How does a small protein grip a surface that mixes arginines and histidines with exposed backbone, small nonpolar patches and a partly acidic tail? Any polar group it covers must give up water and find a new partner. That is the problem posed by this target, a HicA family toxin of a type II toxin-antitoxin system from Hyphomicrobiales.

The target sequence, possibly one domain of the protein: MPPRDFDLDIQAIRRRLEREGWRIRPSKGPHDIDTMPGRPHVAVPRGRGSLPPGTARSIARNAGWLDGSEEP

The starting design, a 94-residue minibinder: DNYIIIRVTFTFKLKVSDEGGKKIAEELAKKMLKEMNLSFDSAYDEEEKKFVSVIMLPGKYPDEYYQLGSVDLKSDKDGNLKLIFKLIIPVNKQ

Predicted structure:
């Protein structure tokens, strides 16, 4: 069981961002752009399903979900 | 651990007074990023009156990307176009 504090599922990721107060902004490309004051913006693909683990990890990093949890 | 947010600002001395000029600057930025094997996607923030974008390193497959940071595209008080990059870099124990 991997010790992850983030989801791979697109809708779960989106729900967590919304729960934390990120504002969702539609783009002309394939992503919604989520914004939070003081943080870099986060791109989340539209649609359903799971993201590759590396992609989901990069989203989590920019959203601040990986602070300190990466170290032993 | 900690992350460093690196902010890089490019200021273009172009009088950008309309949406057309901002689109041209955005397309130029896209071309520059593509030469670096980077891409971005953007949306308009009506409240802040700026374009908000995310910089991505595309992967091998269409749904694979690694988000590197973000960019805002806006005009300053003198009408100059600014691109403001924000990158998050993890800080390892060194």
């Amino acid at each position: 069981m991997p010790p992850r504090d983030f989801d791979l599922d697109i809708q779960a990721i989106r729900r967590r961002l919304e729960r934390e107060g990120w504002r969702i902004r539609p783009s002309k490309g394939p992503h919604d752009i989520d914004t939070m004051p003081g943080r870099p913006h986060v791109a989340v693909p539209r649609g359903r399903g799971s993201l590759p683990p590396g992609t989901a990890r990069s989203i989590a990093r920019n959203a601040g979900w990986l602070d300190g949890s990466e170290e032993p | 651990d900690n992350y460093i947010i690196i902010r890089v600002t490019f200021t273009f001395k172009l009088k950008v007074s309309d949406e057309g000029g901002k689109k041209i600057a955005e397309e130029l930025a896209k071309k520059m990023l593509k030469e670096m094997n980077l891409s971005f996607d953007s949306a308009y923030d009506e409240e802040e009156k700026k374009f908000v974008s995310v910089i991505m390193l595309p992967g091998k497959y269409p749904d694979e990307y690694y988000q590197l940071g973000s960019v805002d595209l806006k005009s300053d008080k003198d009408g100059n176009l600014k691109l403001i990059f924000k990158l998050i870099i993890p800080v390892n124990k060194q």

Nothing here is measured: the structures and the effects on binding are computed, and are plausible estimates at most. Each step changes the binder, starting from the best design so far.

Does K86M damage binding to the target? It doesn't; predicted binding improves. On the binder's fifth strand, K86 only grazes the target's P40, whereas methionine lies along target G38, R39 and P40. An uncharged, flexible chain probably suits a proline ring and a neighboring arginine better than a positive one does. K86M is carried forward.

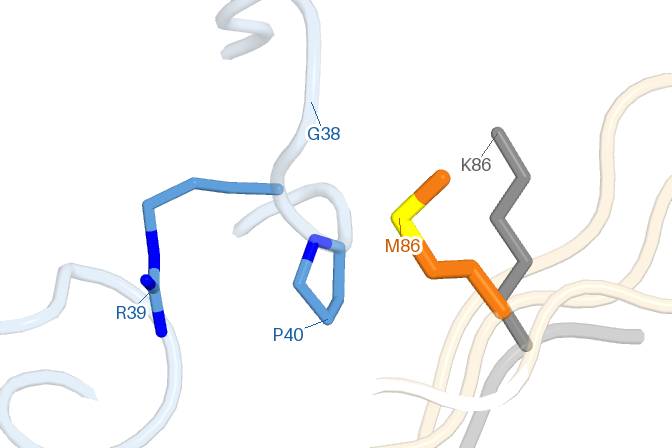
K86M beside target G38, R39 and P40, with the old side chain gray, the new one orange and the target's residues blue. In every panel, a dashed line is a polar contact in that particular model; the text goes by what most predictions agree on, which may be fewer bonds.

Is S53D/P62A tolerated without loss of affinity? No, predicted affinity falls sharply. Binder S53, on the third strand, only brushes target H41, and P62, in a loop, has no steady contact. The variant cannot be placed reliably on the target, and such sparse contacts do not explain why. Either change might disturb the binder's own shape, and neither is kept.

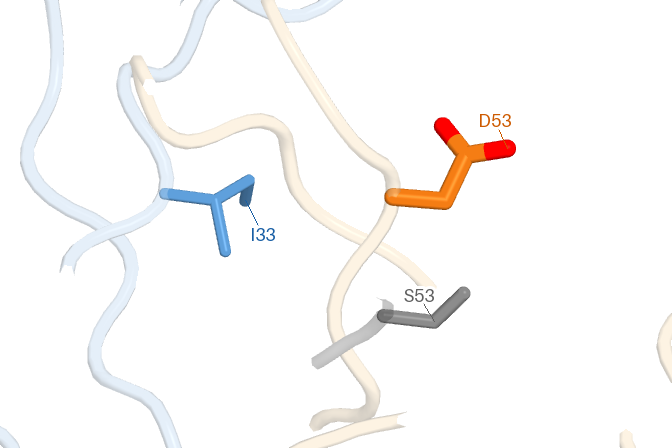
S53D near target I33, with the variant laid onto the earlier design's pose.

What does S70N do to affinity for the target? It reduces it, the model predicts. Serine, on the binder's fourth strand, sits against target P40 and H41 and hydrogen-bonds to the H41 backbone. Asparagine hardly reaches H41. Binder Q67 gains a hydrogen bond to target N62, but binder D72 loses its bond to H41, and M86 leaves target R39 and P40. The larger side chain seems to unsettle the patch, so serine stays.

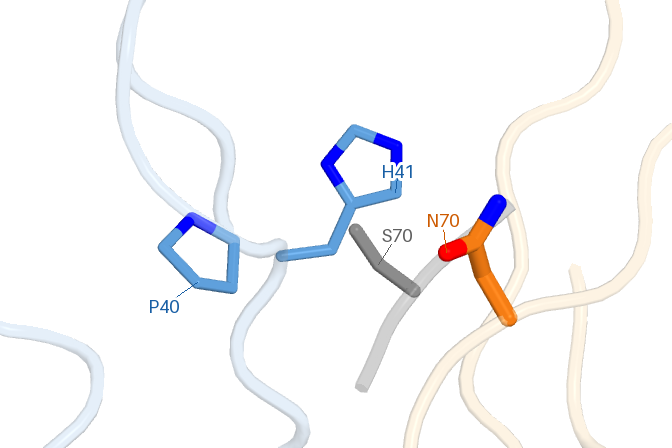
S70N with target P40 and H41.

Does the Y66Q variant bind less well than the best design so far? No, it is expected to bind about as well. Tyrosine and glutamine both rest against S58 in the target's helix, which suggests that this fourth-strand position does not need an aromatic ring. With no clear gain, tyrosine is retained.

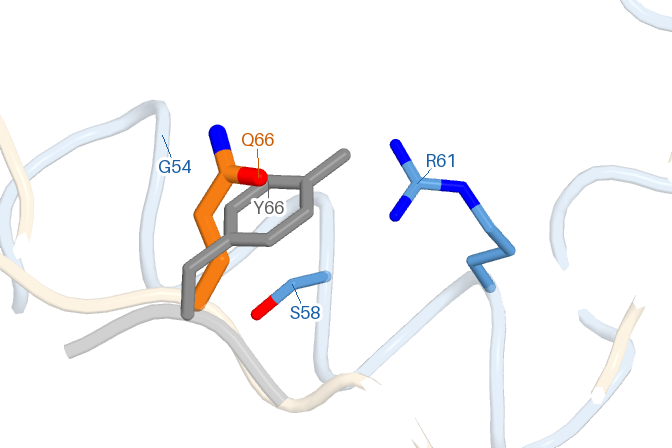
Y66Q near target G54, S58 and R61.

Does D1Q/A43L harm binding? It doesn't; computed binding gets better. At the binder's N-terminus, D1 only skims target G68, while Q1 makes a backbone-to-backbone hydrogen bond with it and removes a negative charge near the acidic tail. On the second strand, leucine meets the same target residues as alanine, R25, S27 and I33, with more nonpolar surface. Binder D45, V52 and V54 lose some packing. Either change could account for the gain, and both are carried forward.

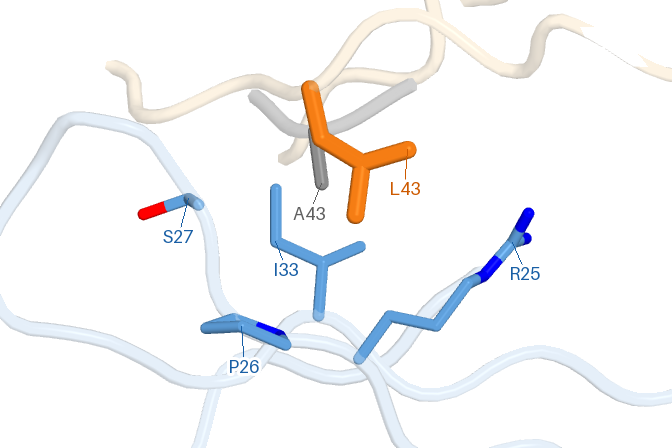
A43L among target R25, P26, S27 and I33.

Can the design take Q1V/Q67F without losing affinity? No, the predicted loss is large. Binder Q1 had its backbone bond to target G68. Binder Q67, on the fourth strand, hydrogen-bonded to the backbone of target H41 and A43 and lay against V42 and N62. No dependable pose emerges for the variant. A phenyl ring cannot supply those side-chain bonds, which makes Q67F a plausible cause, but this step does not separate the two changes. Both are dropped.

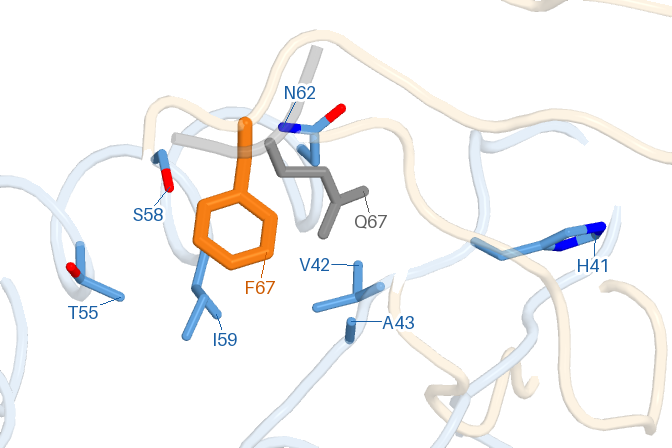
Q67F near target H41, V42, A43 and N62, overlaid on the earlier design's pose.

What is the effect of Y65E on affinity? It is predicted to raise it. The tyrosine, on the binder's fourth strand, covers target H31, P45 and T55 and hydrogen-bonds to the A43 backbone. Glutamate gives these up for a hydrogen bond to H31, while its backbone stays bonded to T55. Binder D41 and V54 also come against target I33, and Q67 adds a backbone bond to target R61. A carboxylate paired with the histidine may be worth more here than a broad ring. Y65E is kept.

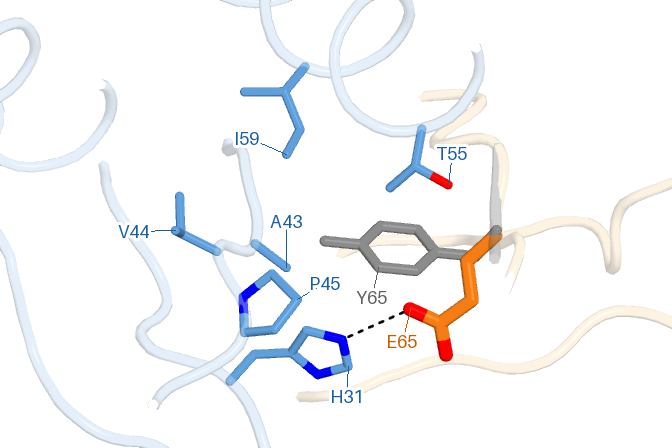
Y65E with target H31, A43, P45 and T55.

Is the Q67D variant a weaker binder than the best design so far? Yes, far weaker by prediction. The glutamine hydrogen-bonds to the backbone of target A43 and nestles against A43 and I59; with aspartate, the model finds no convincing complex. Aspartate is shorter, charged and unable to donate a side-chain hydrogen bond, so the site probably needs the reach and neutral amide of glutamine, which stays.

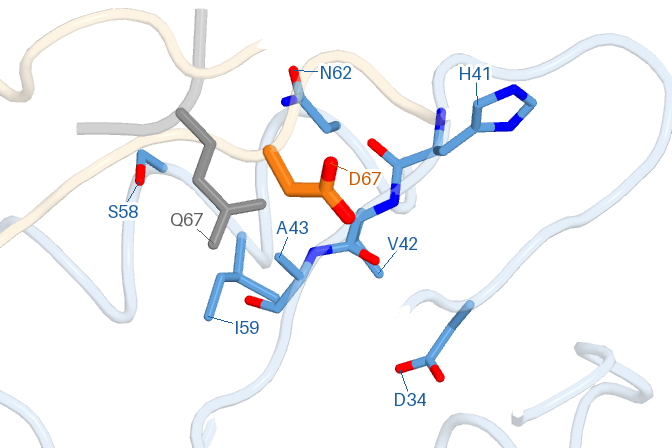
Q67D near target H41, V42, A43 and I59, placed on the earlier design's pose.

Does S70N damage binding in the present design? It does; modelled binding suffers severely. Serine still touches target P40 and H41 and bonds to the H41 backbone, but this time the asparagine variant has no reliable pose at all. The intervening changes have evidently not made room for it, and it is discarded again.

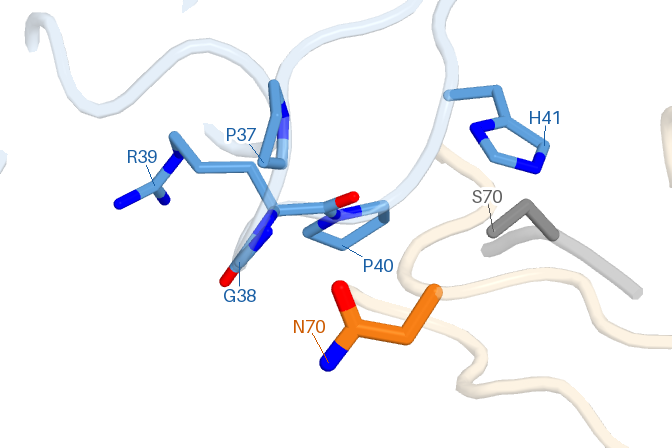
S70N beside target R39, P40 and H41, superposed on the earlier design's pose.

Is affinity preserved with S42W/I88P? Yes, and predicted affinity even improves. In a binder loop, serine grazes target S27, K28 and I33, and tryptophan only the first two. On the fifth strand, isoleucine contacts target P40, R61 and N62, while proline keeps only R61. The gains lie elsewhere: binder N2 bonds to the target's G68 backbone, Y3's backbone bonds to target D67, and I5 meets target P40, although binder D41 and V54 leave I33. The pair may help indirectly by reseating the binder's N-terminal end. Both are carried forward, with the credit unassigned.

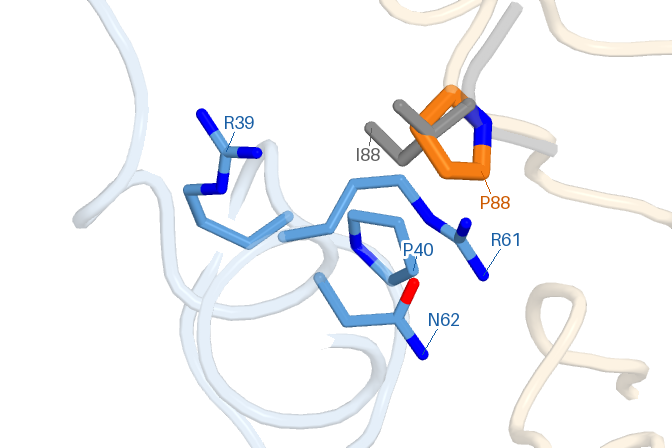
I88P near target R39, P40, R61 and N62.

How does E64Y affect affinity for the target? It lowers predicted affinity greatly. Binder E64, in the loop before the fourth strand, leans on target P52. Aromatic rings often stack well on proline, yet the tyrosine variant has no trustworthy placement. Its bulk or the lost charge could be responsible; the contacts do not say. Glutamate remains.

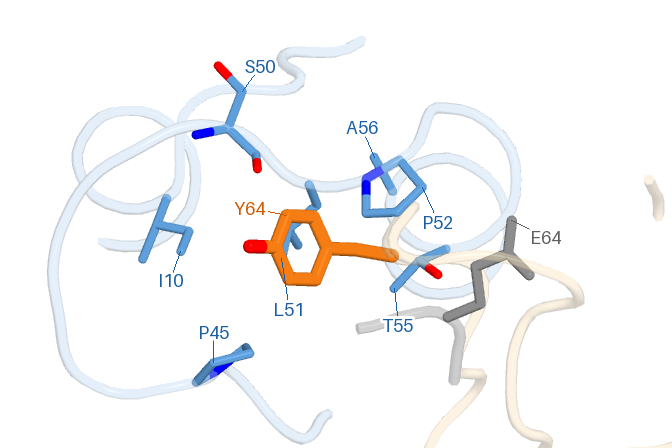
E64Y near target P45, L51, P52 and T55, shown on the earlier design's pose.

Does the N2H variant bind less well than the best design so far? Yes, less well in the model. Near the binder's N-terminus, asparagine hydrogen-bonds to the backbone of target G68, whereas histidine merely brushes target D67. Binder K93 also loses its bond to the target's S69 backbone. The compact amide seems better shaped to hold the tail, and it is retained.

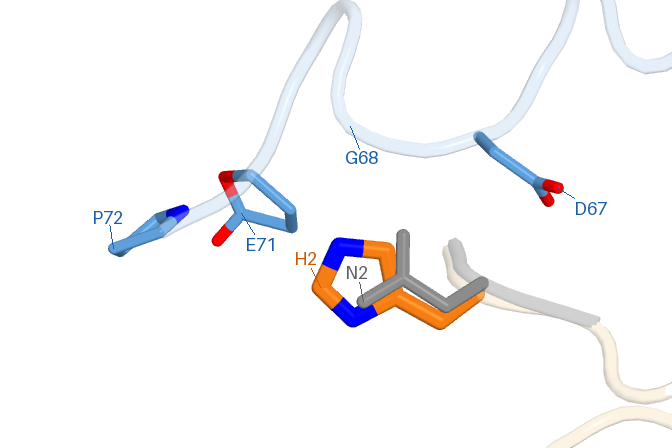
N2H with target D67, G68, E71 and P72.

Does D63F impair binding? It does, and the predicted damage is heavy. Binder D63 is another loop residue resting on target P52, and with phenylalanine no credible complex is found. As at position 64, a ring replacing an acid does poorly, perhaps because this loop needs to stay polar or has little room. The change is set aside.

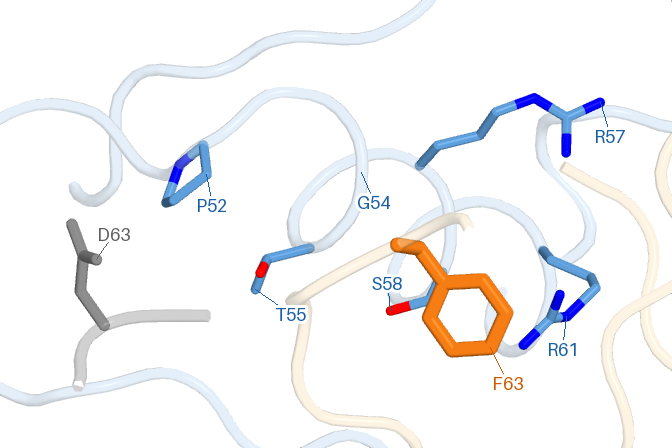
D63F near target P52, G54, T55 and R57, laid over the earlier design's pose.

Is S70E tolerated without loss of affinity? No, computed affinity drops steeply. Glutamate keeps serine's hydrogen bond to the target's H41 backbone but loses contact with P40. Binder W42 gains a hold on target K28 and V54 on I33, while Q1, N2 and Y3 lose contacts with target S69, G68 and R61, respectively. The longer side chain may tip the binder away from the tail. Serine is kept.

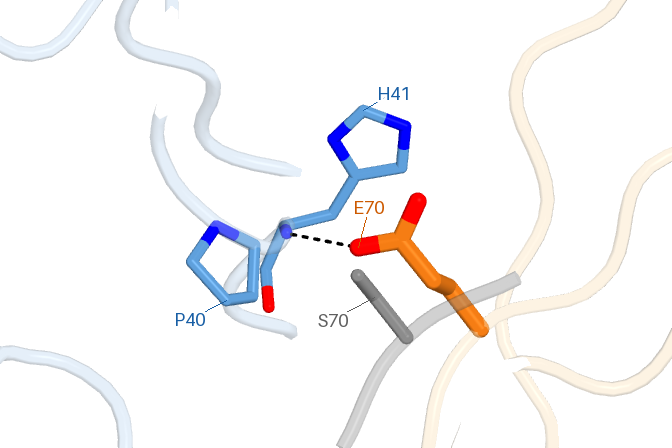
S70E beside target P40 and H41.

What does Q1E do to affinity? The prediction is that it reduces it. Binder Q1 now runs along the target's tail, bonding through its backbone to G68, S69 and E71 and touching P72. Glutamate only skims target L66 and D67, and binder K93 lets go of S69. Since the two side chains are nearly the same shape, repulsion from the acidic tail is the likely reason. Glutamine stays.

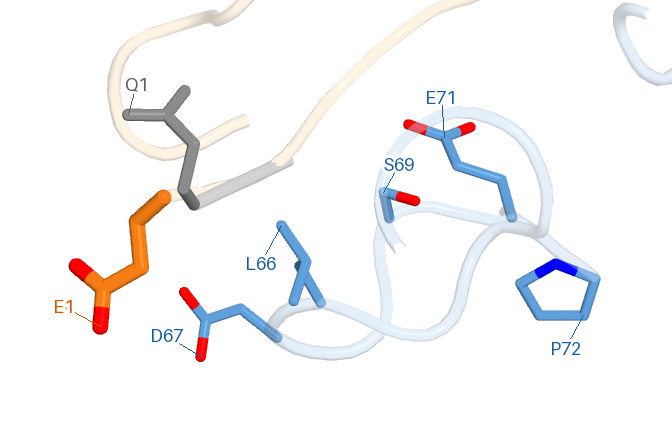
Q1E near target L66, D67, S69, E71 and P72.

Does V54M leave the design binding less well than the best so far? Yes, predicted binding is weaker. On the binder's third strand, valine and methionine touch the same target residues, H41, V42 and A43. Binder D45, E47 and E48 gain contacts with target R23 or R25, but Y66, Q67 and K93 lose theirs with target G54, I59 and S69. Valine, short and suited to strands, probably lets the surfaces sit more evenly, and it is retained.

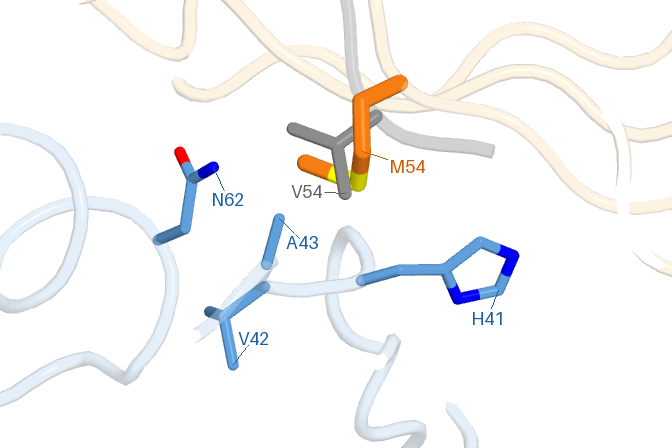
V54M against target H41, V42, A43 and N62.

Does S70D hurt binding? It does; predicted binding suffers badly. Aspartate keeps the contact with target P40 and the bond to the H41 backbone, yet the binder shifts, gaining at target K28 and I33 and losing at R61 and the tail, as with S70E. Neutral asparagine also did poorly, so size is a likelier common cause than charge. The change is not kept.

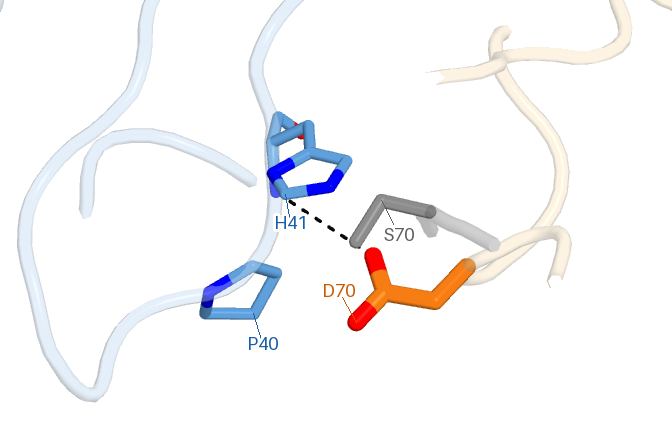
S70D next to target P40 and H41.

Can V52E/E64D be made at no cost to affinity? No, the expected cost is large. On the binder's third strand, valine simply touches target H41, while glutamate hydrogen-bonds to it, meets T35 and forms a salt bridge with R25. Position 64 moves from target P52 to bond with the backbone of G54 and T55. However, the pose shifts, and although binder W42 gains target K28, the binder's N-terminal residues lose contacts with R61 and the tail. The new bonds apparently fail to make up for this. Neither change can be blamed alone, and both are dropped.

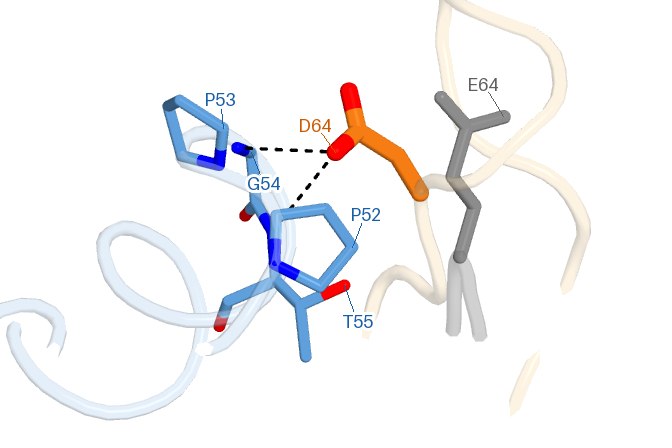
E64D with target P52, P53, G54 and T55.

What happens to affinity with I5S/D45A? It falls a long way, according to the model. Binder I5, on the first strand, lies against target R39 and P40, and D45, on the second, forms salt bridges with target R23 and R25. The variant yields no dependable pose. It removes both a nonpolar contact and a charge pairing, either of which might matter, so neither change is kept.

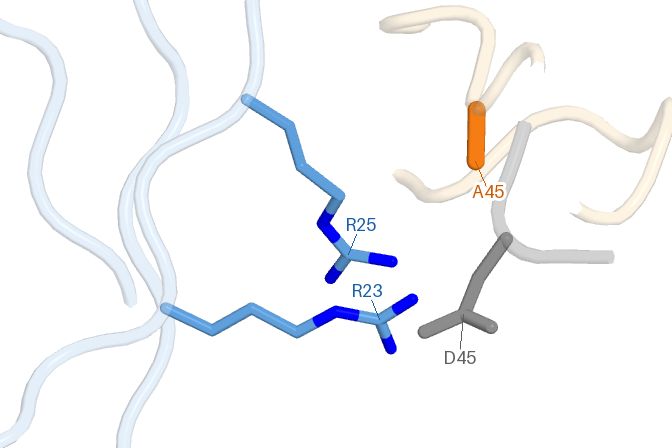
D45A near target R23 and R25, set onto the earlier design's pose.

The best design overall carries D1Q/S42W/A43L/Y65E/K86M/I88P. It is predicted to bind far better than the starting design, and its modelled interface is confident.

Its sequence: QNYIIIRVTFTFKLKVSDEGGKKIAEELAKKMLKEMNLSFDWLYDEEEKKFVSVIMLPGKYPDEEYQLGSVDLKSDKDGNLKLIFMLPIPVNKQ

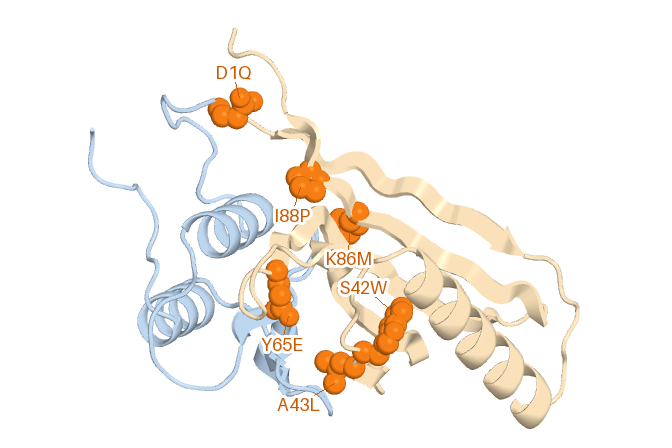
The final complex, with the target pale blue, the binder pale orange and the side chains that differ from the start as orange spheres.

So what does this target want from a binder? The predictions favor a small serine at binder position 70 against target P40 and H41, and a neutral glutamine at 67 reaching the target's A43 backbone. They favor compact valine at 54, methionine over lysine at 86 beside target R39 and P40, and glutamate over tyrosine at 65 facing target H31. Along the target's acidic tail, they favor the uncharged amides of binder Q1 and N2.

The modelled interface also pairs binder D45 and E47 with the target's R23/R25 patch, bonds binder D41 to target S27 and H31 and binder D72 to target H41, and uses binder I5 and L43 for nonpolar contact, though none of these was tested alone. Binder position 66 accepts either tyrosine or glutamine. The predictions argue against larger side chains at 70 or 54, acids at 1 or 67, aromatic rings at 63 or 64, and local gains that come with a looser hold on the target's tail.